# A nanobody against a DUF4157 domain-containing protein

The nanobody covered a largely helical surface on its target, a DUF4157 domain-containing protein from Myxococcota. Tyrosines and aliphatic side chains formed the middle of this patch, with charged and polar groups around them. All structures and outcomes here were computed, so each change in binding is a prediction rather than a measurement.

Target sequence: MSAQSGAASSGAQVQGPRATPRTDAYLDDLRREFPRLRIVHKQDHAWSRRIDALLRAITFGGQAAYVSTYTTVLGCTIYLPSAWAERSDEARYITLRHEAVHLRQFRRFTVPGMTLIYGLPLFPVGLALGRALIEWEAYRETLAAYADVYGIEGARDPALHAHIRLQFTGPAYVFMWPFPRMVQRAIDREVAALEAHRQTPAAP

Starting nanobody: QVQLQESGGGLVQAGGSLRLSCVASGRIPDDTLMVWFRQAPGKERKFVAAISSGITSYAESVKGRFTISRDNAKNTVHLQMNSLKPEDTAVYYCHSLDRPTMNDYWGKGTQVTVSS

Computed backbone of the complex, before any changes:
């Protein structure tokens, strides 16, 4: 009778890991900022399932997590993975803050503009500046979200920094900026700025 | 699928100590963020302490009193709570976050009650 316990359906409860008040508040903010915001669940979305099947096929099963694990944004639509339902308020919140940057980028540059910036790296290995700048803006927000949830020490976590560096220097984004010391300096600068801002609560 | 189970909670007098444990059912990489949160009745859950790759962080309200540690051989994270105060009374939850995927896991929680 677990479904009748009300844990999955209750919006009034501030209880345990299943409550998502921080995420719910942030989604309300996003819907005000983006009146046309759409949220799509990938497991119920035919194109997302087709993309997942294609990725599984061309990678011989190496990429099998597009529908299950990864959140993506196109235009004013956030595509949520099937794992979303099991994620806590903290994990959802951090993810949405990152993806909200991409929503703002699509609004600023349009879908064709983002395609050009992201897909016109004439140097797909090592010099994809447009892709790197687009993703850096989102990872700055990720650092801020970690600081919000886990304190400034969460944003200082070397394992988080290593993960971010790998996104720029490694194959996930086709080696978009393979200069780990430059990436680390950018991370350090952002963390310092976050710490300074949090020590000045009366900022107008 | 990783499952987390907390233990070690209970009733203790102010100034006392408790040691919480969180055992994971599957292997958890050393760089996975392991976190303790606590939630007092009617309040939002709040960050207490975290550990990743041996680096620790603490909420200001518990610095100097609580110590988080990790035993990778036993897939266990501990929270040593000293100099307990009545305001430390809460349900303490163990939380695991895998940063590449953002998949996370939570325990069921263990009650800590600090009496005056």
């Amino acid at each position: 009778m677990s479904a009748q316990s009300g844990a999955a359906s209750s919006g009034a409860q501030v209880q345990g890991p299943r409550a998502t008040p921080r995420t719910d508040a942030y989604l309300d903010d996003l819907r005000r900022e983006f009146p046309r915001l759409r949220i799509v669940h990938k497991q119920d979305h035919a194109w997302s399932r087709r993309i997942d099947a294609l990725l599984r096929a061309i990678t011989f099963g190496g990429q099998a997590a597009y529908v299950s694990t990864y959140t993506t944004v196109l235009g004013c639509t956030i595509y949520l993975p099937s794992a979303w339902a099991e994620r806590s308020d903290e994990a959802r919140y951090i993810t949405l803050r990152h993806e909200a940057v991409h929503l703002r980028q699509f609004r600023r540059f349009t879908v064709p503009g983002m395609t050009l910036i992201y897909g016109l790296p004439l140097f797909p290995v090592g010099l994809a500046l447009g892709r790197a700048l687009i993703e850096w803006e989102a990872y700055r927000e990720t650092l801020a979200a970690y600081a919000d949830v886990y304190g400034i020490e969460g944003a200082r976590d070397p394992a988080l920094h290593a993960h971010i560096r790998l996104q720029f220097t490694g194959p996930a984004y086709v080696f978009m900026w393979p200069f780990p010391r430059m990436v680390q300096r950018a991370i350090d600068r952002e963390v310092a700025a976050l710490e300074a801002h949090r020590q000045t609560p009366a900022a107008p | 699928q990783v499952q987390l189970q907390e233990s070690g909670g209970g009733l203790v007098q102010a100034g006392g100590s408790l040691r919480l444990s969180c055992v994971a059912s599957g292997r958890i990489p050393d760089d996975t963020l392991m976190v303790w949160f606590r939630q007092a009745p009617g309040k939002e859950r709040k960050f207490v302490a975290a550990i990743s790759s041996g680096i620790t962080s603490y909420a200001e309200s518990v610095k100097g009193r609580f110590t988080i540690s990790r035993d990778n051989a036993k897939n266990t994270v501990h929270l040593q709570m000293n100099s307990l105060k009545p305001e430390d009374t809460a349900v303490y939850y163990c939380h695991s976050l895998d940063r590449p995927t953002m998949n996370d896991y939570w325990g069921k929680g263990t009650q800590v009650t600090v009496s005056s």

Residues are numbered sequentially along each chain, without an antibody numbering scheme. In the starting model, the target's Tyr150 was surrounded by side chains from the nanobody's CDR1, CDR3 and framework. CDR2 lay by the target's Glu153 and Asp157, while CDR3 reached across to its Arg87 and Ser88. Each trial was compared with the parent sequence, meaning the best design up to that point.

## CDR3 and CDR2 around the target's tyrosines

Trial 1 made M102K in CDR3. The original methionine lay against the target's Arg87, Ala91 and Ile94, and its backbone formed a hydrogen bond with Arg87. The mutation was predicted to diminish binding sharply. The variant could not be placed reliably on the target, but a likely explanation is that lysine brought a positive charge into a partly nonpolar site beside an arginine.

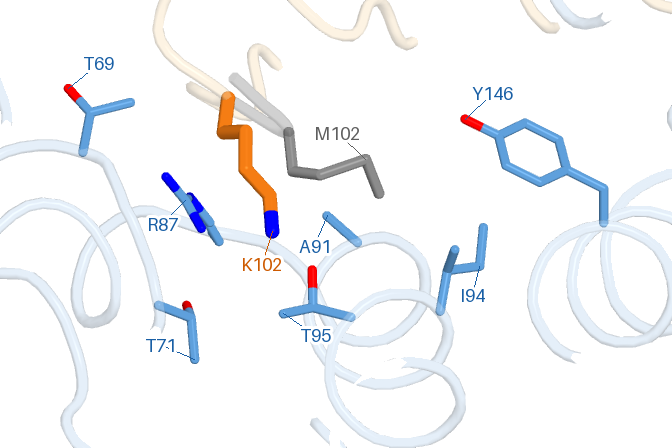
M102K laid onto the parent pose near the target's Arg87, Ala91 and Ile94, with the old side chain in gray, the new one in orange and target residues in blue. The close-ups each come from a single predicted structure, whose polar contacts are dashed; the text counts only contacts that most of the models share.

Trial 2 introduced S52E in CDR2, where the serine was hydrogen-bonded to the target's Asp157. This was computed to be highly unfavorable, and no dependable binding geometry emerged. Glutamate was probably too long to replace a short polar contact, and its charge may also have repelled the aspartate.

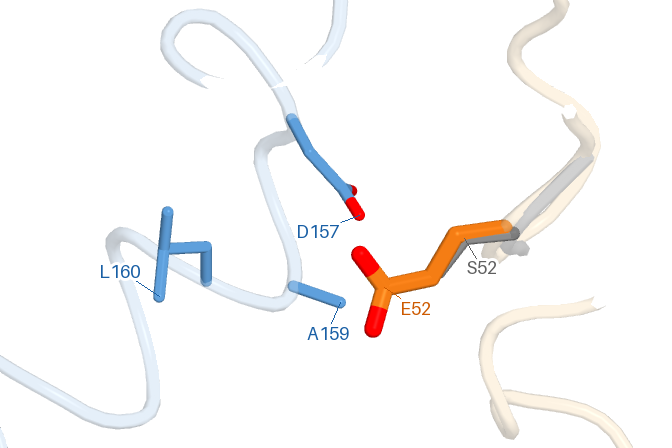
S52E laid onto the parent pose beside the target's Asp157, Ala159 and Leu160.

In trial 3, L97T replaced a CDR3 leucine that rested on the target's Tyr146 and Tyr150. The modelled interaction got much weaker, leaving the nanobody's position uncertain. Threonine is shorter and more polar than leucine, so it presumably covered the aromatic rings less well.

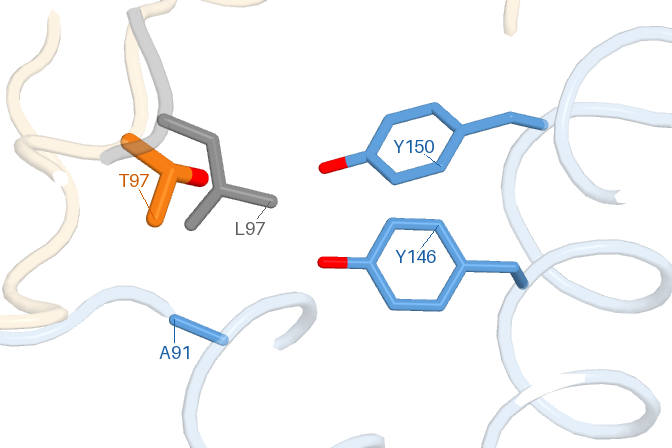
L97T superimposed on the parent pose, with the target's Ala91, Tyr146 and Tyr150.

Trial 4, N103Q, added a methylene to a CDR3 side chain that was hydrogen-bonded to the target's Arg87. The change was computed to be unfavorable. Gln103 made no consistent contact with the target, which suggests that the longer side chain carried its amide out of bonding position.

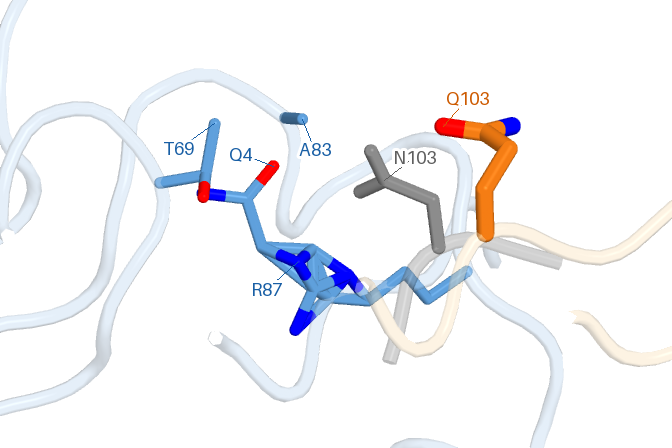
N103Q near the target's Thr69, Ala83 and Arg87.

Trial 5 returned to the nanobody's leucine on the target's Tyr146 and Tyr150, this time with L97V. Predicted binding was greatly diminished, and the model offered no trustworthy contacts. Valine is nonpolar, so threonine's hydroxyl was unlikely to be the whole problem at this position. Both residues branch close to the backbone and probably lacked leucine's reach.

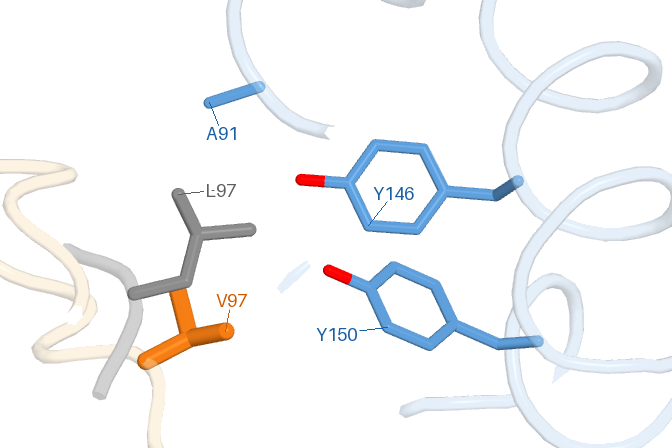
L97V beside the target's Ala91, Tyr146 and Tyr150.

Trial 6 tried L97F, placing an aromatic ring where leucine met the same two target tyrosines. The modelled interaction became far weaker, with no well-defined arrangement of the two proteins. Taken with the smaller replacements, this suggested a site sensitive to shape, which leucine fitted and a broad, rigid ring did not.

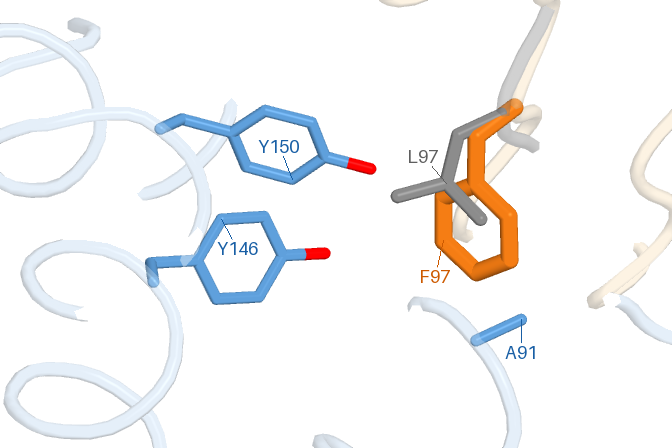
L97F laid onto the parent pose among the target's Ala91, Tyr146 and Tyr150.

Trial 7 made S52R, exchanging the serine bonded to the target's Asp157 for a long, positive side chain. It was predicted to diminish binding. Arg52 formed a salt bridge with the target's Glu153 instead, and the nanobody shifted. In CDR3, Met102 lost its contact with the target's Ile94, and Asn103 lost its bond to Arg87. Accommodating the arginine apparently cost more than the new charge pair returned.

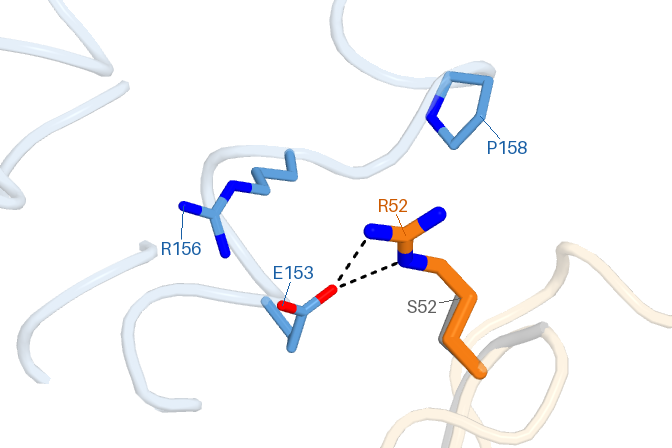
S52R near the target's Glu153, Arg156 and Pro158, with the parent nanobody laid onto the variant's pose.

## The ring and backbone of the target's Tyr150

Trial 8 introduced H95Y at the base of CDR3, where histidine both touched the target's Tyr150 and formed a hydrogen bond with it. The mutation was computed to be strongly unfavorable. No reliable complex was obtained, though the larger side chain may have been unable to preserve the packing and the bond geometry together.

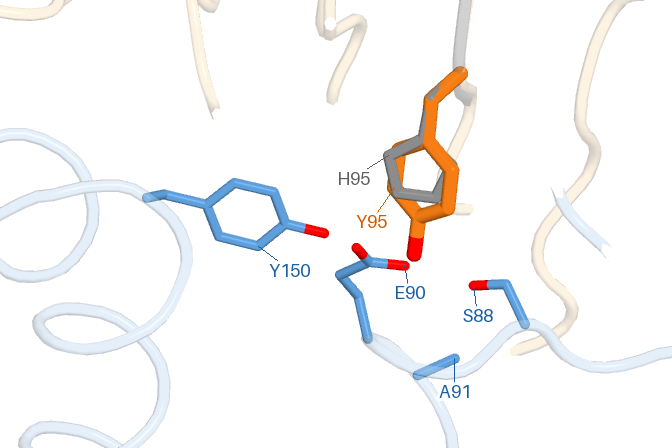
H95Y superimposed on the parent pose, with the target's Glu90, Ala91 and Tyr150.

Trial 9 made S57N in CDR2, where the serine lay against the target's Glu153. This was predicted to boost binding. Asn57 kept that contact and added a hydrogen bond to the backbone of the target's Tyr150, probably because its amide could span a gap that the serine hydroxyl could not. S57N became part of the parent sequence.

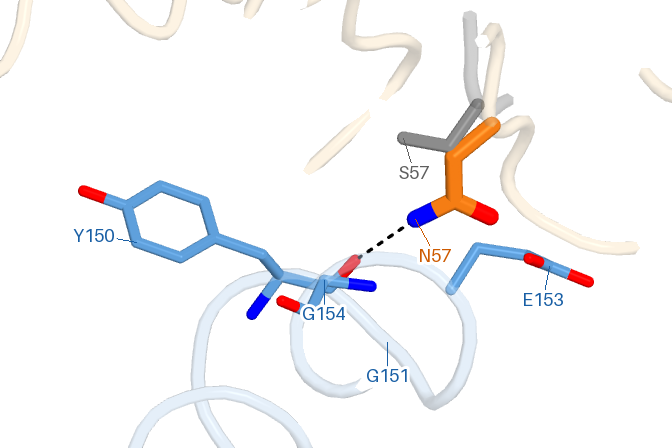
S57N beside the target's Tyr150, Gly151, Glu153 and Gly154.

## The middle of CDR3

In trial 10, M102R replaced the methionine nestled against the target's Arg87, Ala91 and Ile94. The modelled interaction got much weaker, and the nanobody had no convincing placement. Arginine and lysine are both long and flexible like methionine, so their shared result pointed to a charged tip being poorly tolerated here.

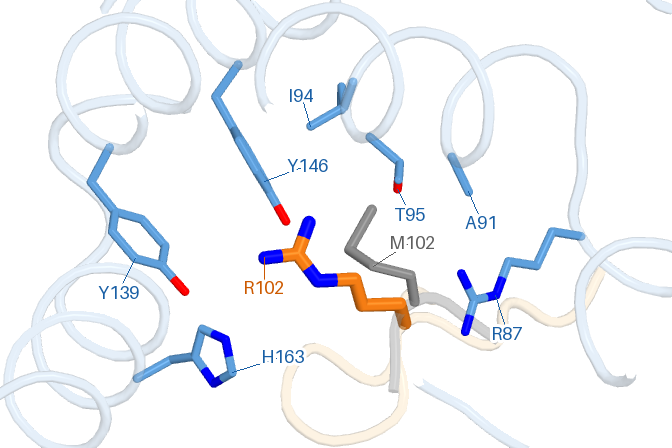
M102R among the target's Arg87, Ala91, Ile94 and Tyr146.

Trial 11 made R99Y. The nanobody's arginine lay along the target's Tyr146, Ala159 and Leu160 and formed a salt bridge with Asp157. The exchange was computed to be favorable. Tyr99 retained those neighbors, met Asp157 through packing and a hydrogen bond, and also reached the target's His163. Its ring probably filled this partly nonpolar surface better, while its hydroxyl still gave the aspartate a partner. The parent sequence now carried S57N+R99Y.

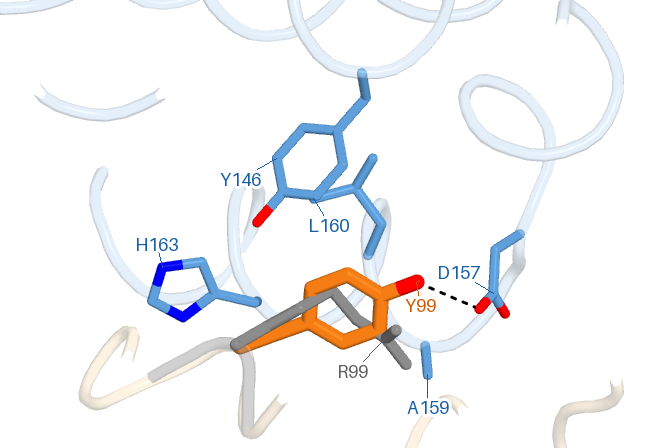
R99Y with the target's Tyr146, Asp157, Ala159, Leu160 and His163.

## The flanks at the target's Asp157 and Ser88

Trial 12 combined S52N+I55L in CDR2. Ser52 was hydrogen-bonded to the target's Asp157, and Ile55 touched its Pro158. Together the mutations were predicted to diminish binding. Asn52 still bonded to Asp157 and also lay against it, and Leu55 still met Pro158, but the nanobody's Asn103 lost its bond to the target's Arg87. The local contacts did not explain the result, and neither mutation could be blamed individually.

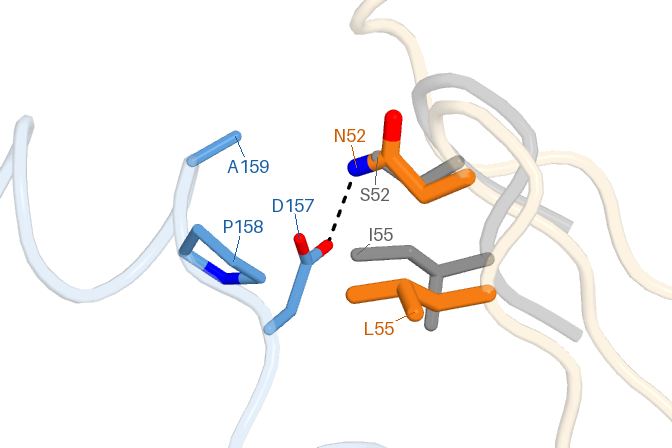
S52N+I55L beside the target's Asp157, Pro158 and Ala159.

Trial 13 introduced L33R in CDR1, replacing a leucine in contact with the target's Tyr150. It was computed to be very unfavorable. Arg33 formed a salt bridge with the target's Asp157 and the nanobody shifted, bringing its Phe47 against the target's Glu153. The nanobody's Val35 left Tyr150, its Phe37 left Glu90, and its Arg45 lost a hydrogen bond to the backbone of Pro17. Those losses, along with the leucine's packing, probably outweighed the gains in this background.

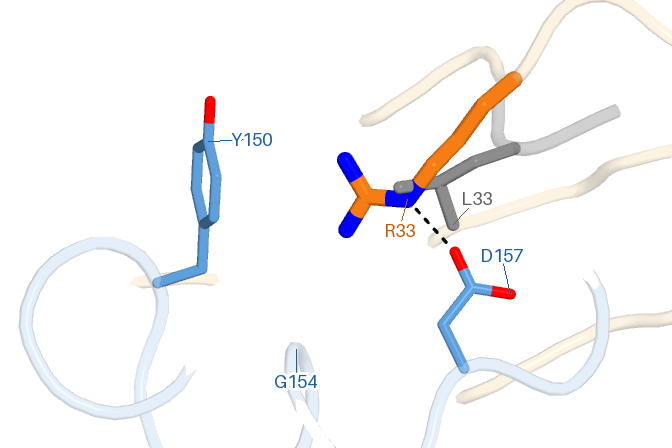
L33R near the target's Tyr150, Gly154 and Asp157.

Trial 14 made D104F in CDR3. The aspartate sat against the target's Ser88 and was hydrogen-bonded to both its side chain and its backbone. The modelled interaction became far weaker. The nanobody adopted a different pose, with Phe104 against the target's Glu90, Ala91 and Tyr146. On its own, this packing seemingly could not make up for losing the polar anchor at Ser88.

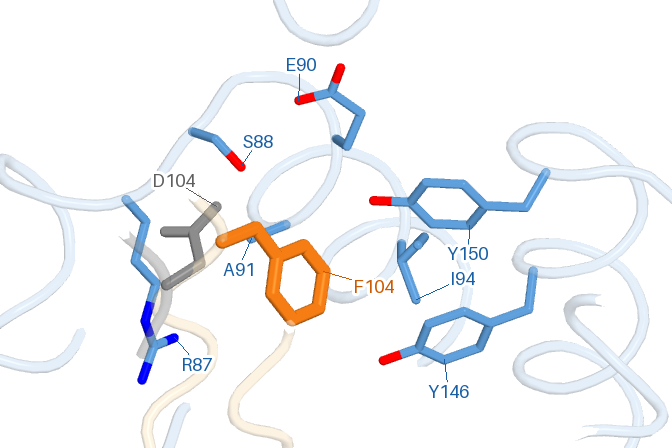
D104F among the target's Ser88, Glu90, Ala91 and Tyr146.

Trial 15 tested S52K at the CDR2 serine that bonded to the target's Asp157. It was predicted to diminish binding severely, and the resulting pose was too uncertain to interpret. Replacements of either charge had now fared poorly, so side-chain size probably mattered more here than complementing the aspartate's charge.

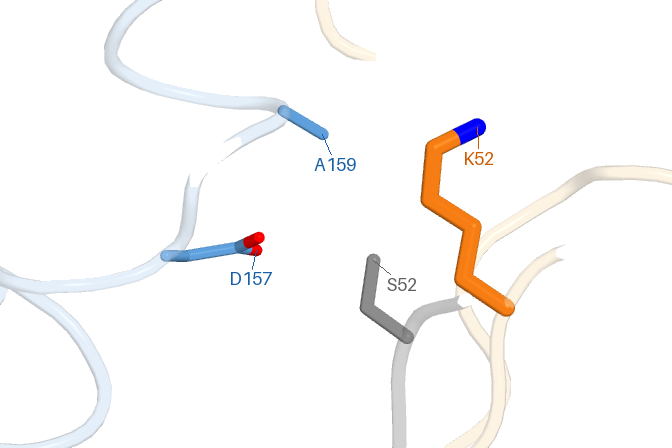
S52K beside the target's Asp157 and Ala159.

In trial 16, D104I put a branched, nonpolar residue in place of the aspartate that held the target's Ser88. This was computed to be strongly unfavorable, with no reliable placement of the nanobody. An isoleucine side chain cannot form hydrogen bonds, so the likely cause was again the loss of that anchor without adequate compensation.

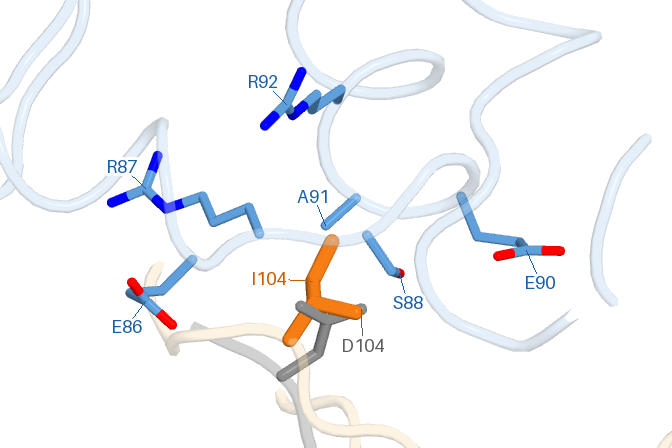
D104I laid onto the parent pose near the target's Arg87, Ser88, Glu90 and Ala91.

Trial 17 combined L33R+D104F, replacing both the leucine on the target's Tyr150 and the aspartate bonded to its Ser88. The pair was predicted to boost binding and was carried forward. The nanobody shifted, with Arg33 forming a salt bridge to the target's Asp157 and Phe104 resting on its Glu90, Ala91 and Tyr146. As with L33R alone, the nanobody's Phe47 gained a contact with Glu153, while its Val35, Phe37 and Arg45 lost the same interactions. Its Trp106 also gained a hydrogen bond to the target's Glu90.

Each mutation had been computed to be very unfavorable alone, despite touching the same target residues, so those contacts did not by themselves explain the reversal. One possibility is that the two side chains supported the same shifted pose from separate parts of the interface, and that neither could hold it without the other.

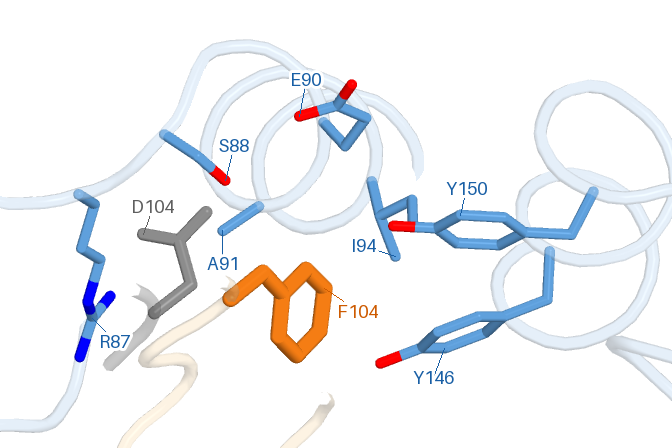
D104F, as part of L33R+D104F, with the target's Ser88, Glu90, Ala91, Tyr146 and Tyr150.

## The whole interface

The best design overall was L33R+S57N+R99Y+D104F. Its modelled interaction was much stronger than that of the starting nanobody, and its interface was predicted with confidence.

Final nanobody: QVQLQESGGGLVQAGGSLRLSCVASGRIPDDTRMVWFRQAPGKERKFVAAISSGITNYAESVKGRFTISRDNAKNTVHLQMNSLKPEDTAVYYCHSLDYPTMNFYWGKGTQVTVSS

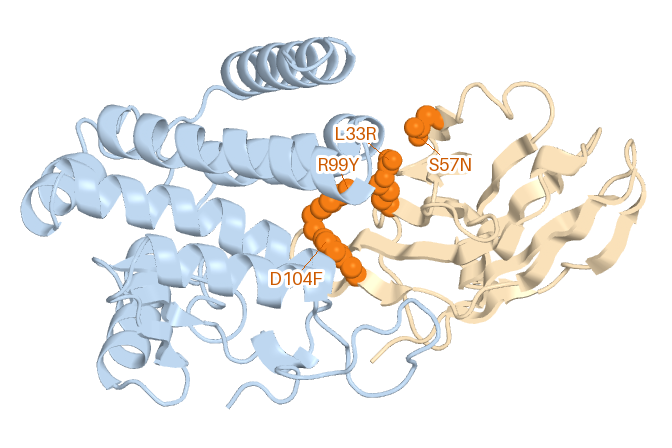
The whole final complex, with the target in pale blue, the nanobody in pale orange and the side chains of L33R+S57N+R99Y+D104F as orange spheres.

The predictions favored a closely fitted core over the target's Tyr150 and Tyr146 and the nearby Ala91 and Ile94. On the nanobody, that meant a compact hydrogen-bonding ring at His95, leucine's length and shape at position 97, and an uncharged, flexible chain at Met102. The framework also took part in the final model, with Phe37 and Trp106 on the target's Tyr150 and Trp106 bonded to its Glu90.

Around that core, the predictions favored a tyrosine at nanobody position 99, which combined broad packing with a hydrogen bond to the target's Asp157. They also favored a short amide at position 57, which in the final pose bonded to the target's Glu153. Arginine at 33 and phenylalanine at 104 were favored only as a pair; otherwise the original leucine and aspartate did better.

The changes to avoid in the nanobody, on these predictions, were a positive charge at 102, a shorter or aromatic residue at 97, and tyrosine at 95. In the earlier pose, long charged residues at 52, glutamine at 103 and isoleucine at 104 were also unfavorable, although Ser52 and Asn103 were not among the final contacts. A new salt bridge alone never improved predicted binding, and its value appeared to depend on how the rest of the nanobody settled against the target.